# Shaping a minibinder against a bacterial STAS domain

The target is a bacterial STAS domain-containing protein: MQKQADIMIENHHLVVTGDLQFANVMLVYQKSLQQISSCHELVFDFSRLQSSDSSGLALMVEWIRLARQQNKKIRFEHLSEDILSIAKAAGIDGMFNGKNG

The starting design is a 90-residue minibinder: MKKLSKKEKKEKMREEMEDVLKYLEDDDLLDSLLSIIVSQDEKEADKSFDFLAGYIYIRYNIRKNLVEPDKEFLEKLKEKKKIIKKILKE

The site is mostly helical. Target Leu57, Ala58, Val61, Ala90 and Ile92 form a hydrophobic pocket, with Phe22 and Met26 to one side, Glu62 and Arg65 along a charged edge, and Ser85 and Ala89 at the rim. The binder lays helix 3 across this surface, with Phe51 in the pocket, while helix 2, helix 4 and the loops touch the margins.

All structures and binding effects here are computed, and none has been measured. Each trial mutates the working design, meaning the best binder so far, and is compared with it.

## Helix 3 and its neighbours

Trial 1 changes Ile36 to Asn and Ile58 to Val, and predicted binding is improved. In helix 2, Ile36 only grazes the target, whereas the Asn amide hydrogen-bonds to the backbone of target Ala90. In helix 3, the shorter Val58 keeps target Met26, Ala58 and Glu62 but lets go of Val25 and Leu59. The new bond is a plausible cause, though the mutations are not separated. Both enter the working design.

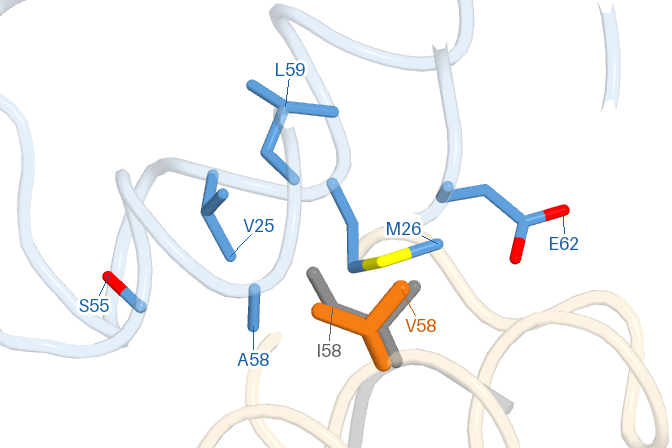
Binder Ile58 to Val among target Val25, Met26, Ala58, Leu59 and Glu62, with the old side chain gray, the new one orange and target residues blue. The close-ups each come from a single predicted structure, whose polar contacts are dashed; the description keeps to bonds found in a majority of the models.

Trial 2 takes Lys71 to Glu, and predicted binding is unchanged. Neither side chain at this helix 4 position holds a contact with the target, which probably explains why reversing the charge matters so little. Lys71 stays.

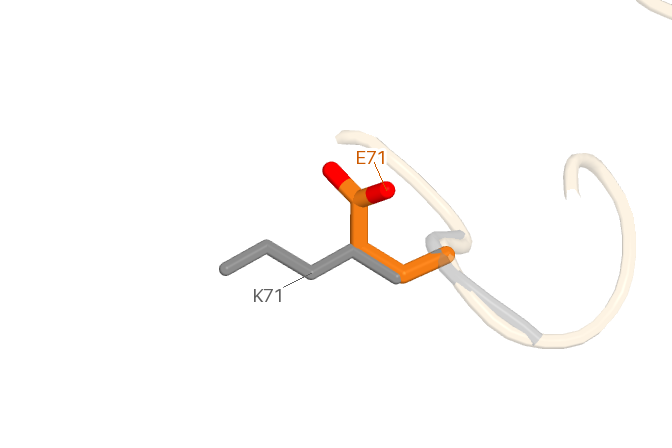
Binder Lys71 to Glu, with no target residue near enough to draw.

With Asn61 to Ser in trial 3, predicted affinity rises. Both helix 3 side chains rest against target Met26, so the contacts do not explain the gain, although the smaller one may fit more comfortably. Ser61 is carried forward.

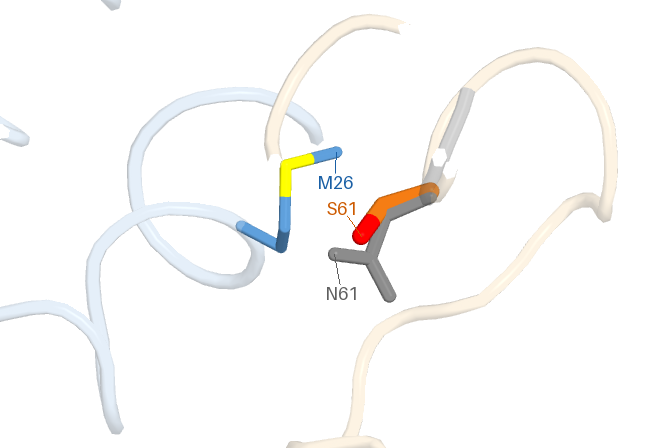
Binder Asn61 to Ser beside target Met26.

Trial 4 pairs Ser48 to Thr with Ile62 to Gln, both in helix 3, and computed binding goes down. Thr48 preserves the hydrogen bond to the target's Ala89 backbone and also touches Ala90. Gln62 hydrogen-bonds to target Tyr29 and Glu62, where Ile62 made nonpolar contact. However, the salt bridge from binder Arg59 to target Glu62 disappears, as does a bond that binder Asn36 has been making to the Ala89 backbone. The new polar contacts may not repay these losses, and neither mutation is kept.

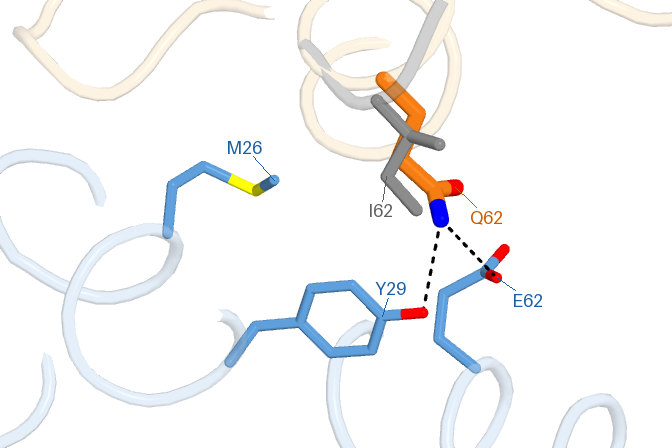
Binder Ile62 to Gln with target Met26, Tyr29 and Glu62.

## The hydrophobic pocket

Trial 5 combines Phe51 to Trp, Gly54 to Lys and Ile62 to Leu, and predicted affinity falls sharply. Trp51 occupies the pocket but trades target Ala58 for Ser54, to which Lys54 also hydrogen-bonds. Leu62 adds target Met26. New polar contacts form at the charged edge, while binder Leu33 and Lys47 lose their hold on the rim. This suggests that extra bulk shifts helix 3, without showing which mutation is responsible. The set is discarded.

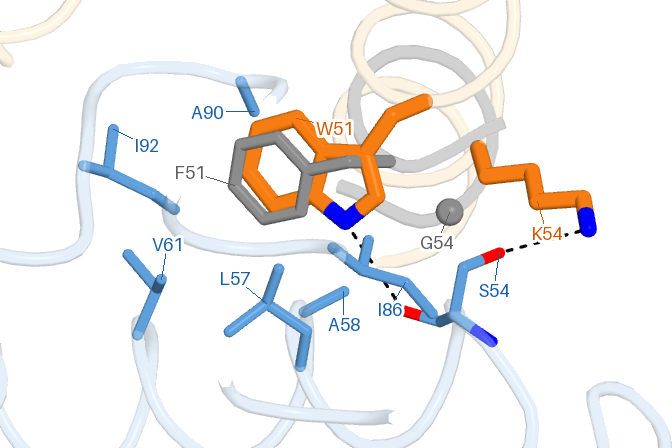
Binder Phe51 to Trp and Gly54 to Lys, with target Ser54, Leu57, Ala58, Val61, Ala90 and Ile92.

In trial 6, Leu29 to Phe, Glu44 to Arg and Phe51 to Met are predicted to diminish binding greatly. Phe29, in helix 2, reaches target Val61, where Leu29 only brushed Ile92. Position 44 skims target Ala89 before and after, and binder Val58 loses target Met26. Met51 meets the same pocket residues as Phe, so the contacts say little about so large a drop. Perhaps a flexible chain fills the space less well than a rigid ring. None is retained.

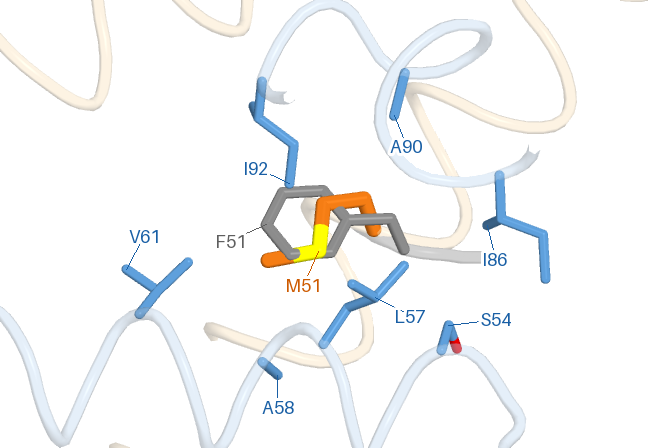
Binder Phe51 to Met among target Leu57, Ala58, Val61, Ala90 and Ile92.

## The flanks of the site

Trial 7 shortens Glu25 to Asp, and computed binding holds level. Either carboxylate forms a salt bridge from this binder loop to target Arg65, so length seems unimportant. The working design keeps Glu25.

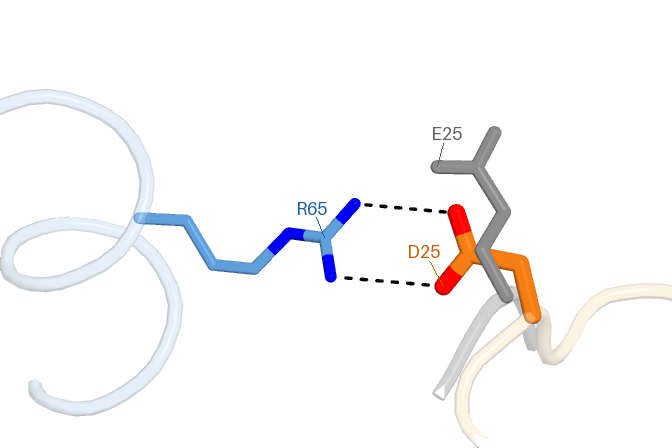
Binder Glu25 to Asp opposite target Arg65.

Trial 8 makes Leu33 to Arg and Ser61 to Val, and the result is expected to be a much weaker binder. Leu33 sits against target Ala90, whereas Arg33 only hovers near Ala90, Gly91 and Ile92, a patch with no acidic partner for it. Binder Val61 still touches target Met26, but binder Val58 no longer does. The misplaced charge or crowding around Met26 could be responsible, and both mutations are dropped.

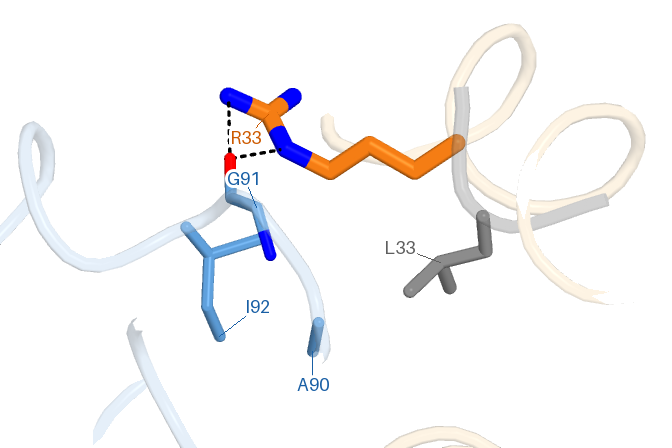
Binder Leu33 to Arg near target Ala90, Gly91 and Ile92.

Asp27 to Pro, in trial 9, leaves predicted affinity about where it was. Neither residue engages the target, and proline is probably tolerated because it falls at the start of helix 2. Asp27 remains.

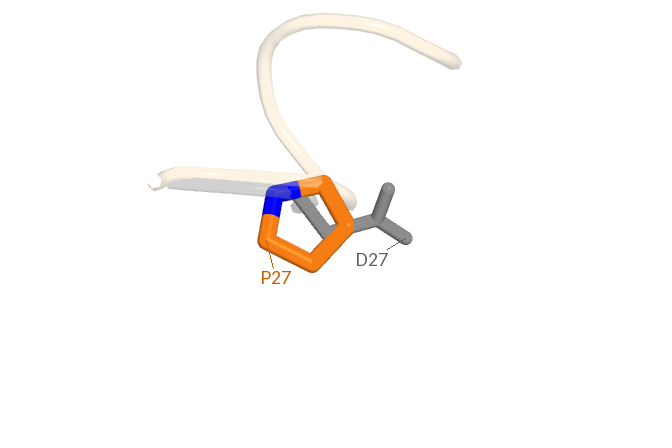
Binder Asp27 to Pro, with no target residue within drawing range.

Trial 10 changes Phe49 to Tyr, and predicted binding is essentially unchanged. Although it belongs to helix 3, neither ring has a lasting target contact. Binder Tyr55 slips off target Ala58 at no apparent cost. Phe49 stays.

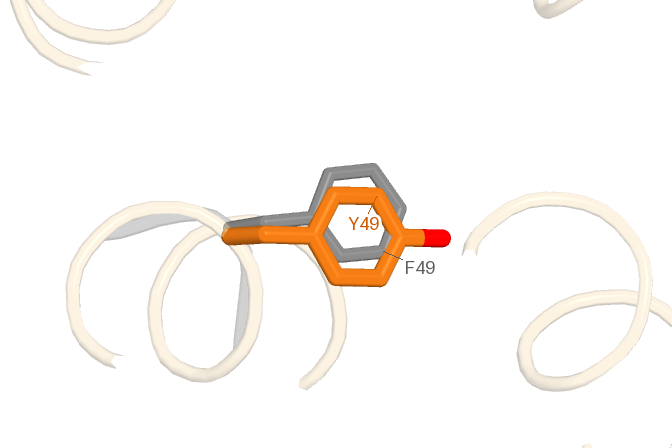
Binder Phe49 to Tyr, with no target residue close enough to show.

## The pocket and the loops

Trial 11 joins Glu25 to Asp with Phe51 to Glu, and computed binding goes down steeply. Asp25 keeps the bridge to target Arg65 and was neutral alone, which points to position 51. Glu51 abandons the pocket residues for target Ser54 and Ile86, and binder Asn36 and Lys47 lose hydrogen bonds at the rim. Burying a carboxylate among nonpolar side chains is costly, which likely explains the retreat. The pair is set aside.

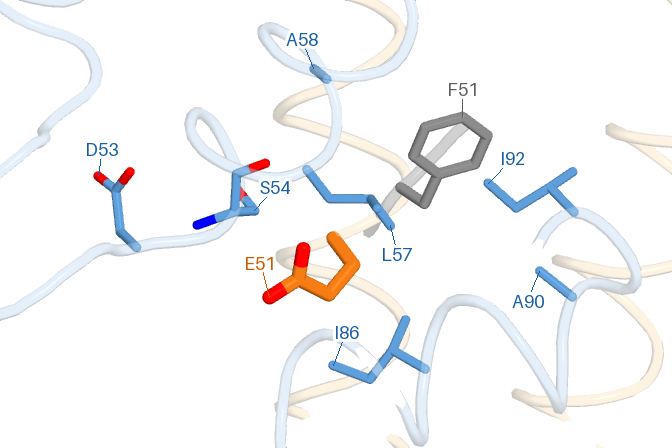
Binder Phe51 to Glu with target Ser54, Leu57, Ala58, Ile86, Ala90 and Ile92.

In trial 12, Gln40 to Trp and Val67 to Met leave predicted binding greatly reduced. Both are loop positions. Trp40 gives up the glutamine's hydrogen bond to the target's Ala89 backbone and scarcely meets the surface. Met67 only brushes target Gln30, where Val67 nestled against Leu27 and Gln30. Binder Val58 also loses target Met26 and Glu62. The larger side chains apparently fit poorly, though their shares of the loss are unknown. Neither is kept.

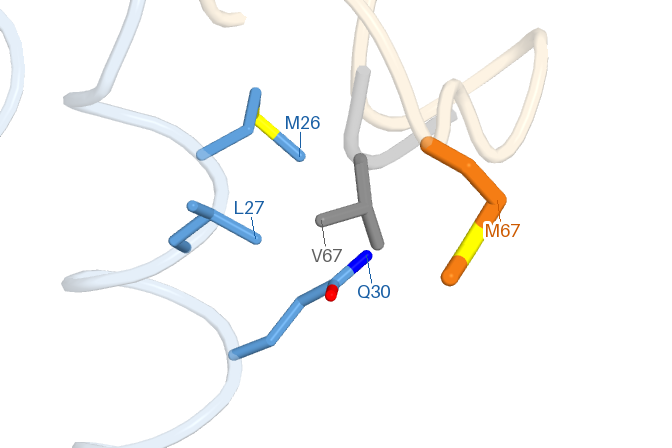
Binder Val67 to Met beside target Met26, Leu27 and Gln30.

Trial 13 turns Glu90 to Gln, with no appreciable change in computed binding. This is the binder's C-terminal residue, and it makes no persistent target contact in either form. The working design is left as it is.

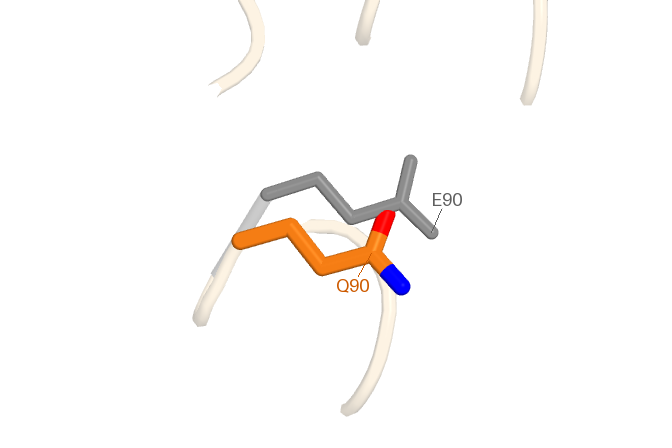
Binder Glu90 to Gln, with no target residue near enough to appear.

Trial 14 brings together Glu25 to Pro, Gln40 to Pro and Tyr55 to Ala, and predicted affinity falls a long way. The prolines can supply neither the salt bridge to target Arg65 nor the hydrogen bond to Ala89. In helix 3, Ala55 hardly reaches target Ala58, where the tyrosine covered Ala58 and Val61. Binder Val67 comes away too. Each mutation removes an interaction, so the cost may be shared, and none is carried forward.

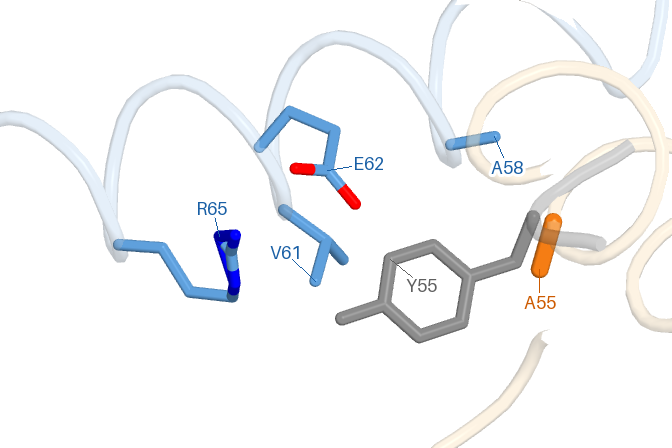
Binder Tyr55 to Ala with target Ala58, Val61, Glu62 and Arg65.

## The faces of helices 2 and 3

Trial 15 introduces Glu25 to Asp, Leu29 to Phe and Gly54 to Ala, which together are predicted to boost binding. Asp25 maintains the bridge to target Arg65, and Phe29 now settles against target Ile92. Where Gly54 made only glancing contact, the alanine methyl meets target Phe22, Ser54 and Ser55; alanine also favors a helix more than glycine does. Since Asp25 was neutral alone, the gain probably comes from Phe29, Ala54 or both. Phe29 also appeared in trial 6, so its effect there may have been masked by the other mutations. All three join the working design.

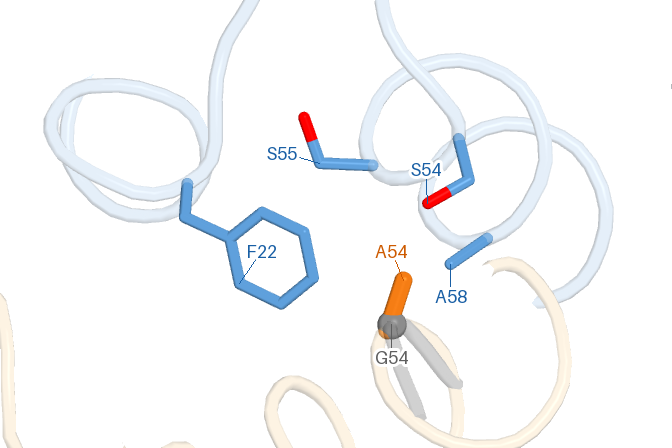
Binder Gly54 to Ala among target Phe22, Ser54, Ser55 and Ala58.

Trial 16 makes Phe29 to Ile, Gln40 to Pro and Lys47 to Arg, and predicted binding is reduced. Ile29 still touches target Ile92, and Arg47 reproduces the lysine's contacts with target Ser85 and Ala89. Pro40 again forfeits the bond to Ala89, while binder Asp25 and Asp50 lose their links to target Arg65 and Ser54. The proline is a reasonable suspect, but it is never tried alone. The set is dropped.

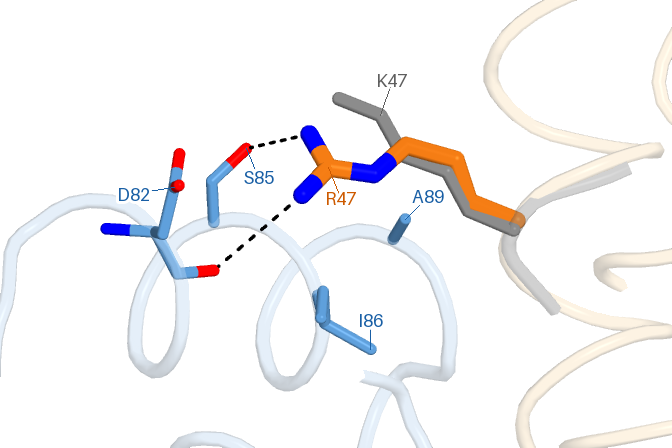
Binder Lys47 to Arg near target Asp82, Ser85, Ile86 and Ala89.

With Val58 to Ala and Arg59 to Gln in trial 17, computed binding goes down markedly. The alanine no longer reaches target Met26 or Glu62. Gln59 removes a positive charge near target Arg65, but reduces the salt bridge with Glu62 to a hydrogen bond. Binder Val67 also loses its contacts. Lost packing and lost charge pairing may both contribute, and the working design stands.

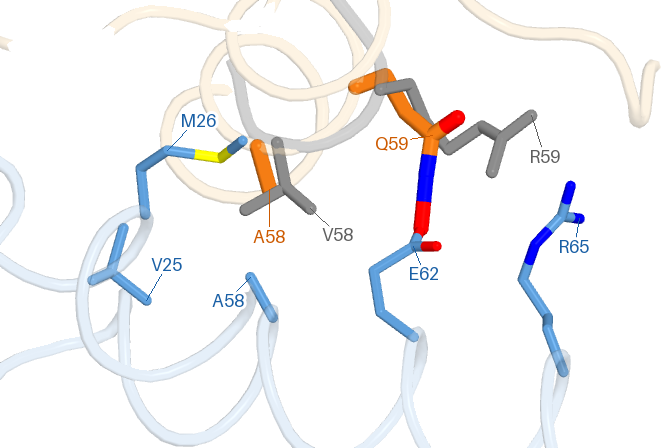
Binder Val58 to Ala and Arg59 to Gln, with target Val25, Met26, Ala58, Glu62 and Arg65.

## The final design

The best design comes from trial 15: MKKLSKKEKKEKMREEMEDVLKYLDDDDFLDSLLSNIVSQDEKEADKSFDFLAAYIYVRYSIRKNLVEPDKEFLEKLKEKKKIIKKILKE

It carries Asp25, Phe29, Asn36, Ala54, Val58 and Ser61. Its interface is modelled with confidence, and it is expected to be a much stronger binder than the starting design.

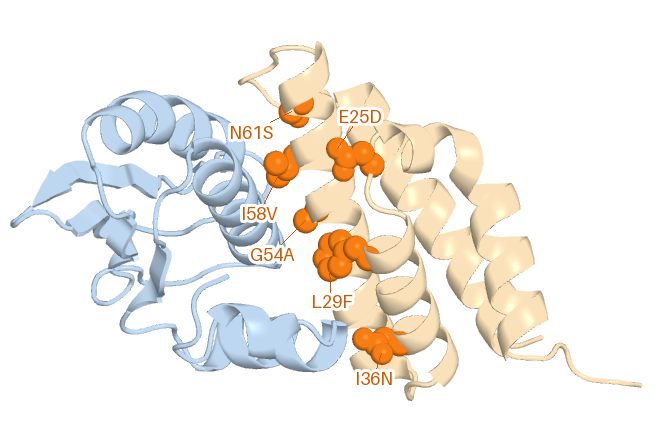
The final complex, with the target pale blue, the binder pale orange and side chains that differ from the start as orange spheres.

## What this target wants

The predictions favor a helix that sets Phe51 in the hydrophobic pocket, supported by Tyr55 over target Ala58 and Val61, Leu33 against target Ala90 and Phe29 against target Ile92. Along the stretch facing target Phe22 and Met26, they favor compact binder residues: Ala54, Val58 and Ser61, with nonpolar Ile62 and Val67 beyond.

Around that core, the models prefer hydrogen-bond donors at binder positions 36, 40, 47 and 48 for the target's Ser85 to Ala90 rim. They also favor an acid at binder position 25 for target Arg65, and binder Arg59 for target Glu62.

The clearest thing to avoid is an acid at binder position 51. Other replacements there, a charge at 33, proline or tryptophan at 40, and alanine at 55 or 58 all accompany lower predicted binding, though only in combination with other mutations. The substitutions tried at binder positions 27, 49, 71 and 90, away from the target, make little predicted difference.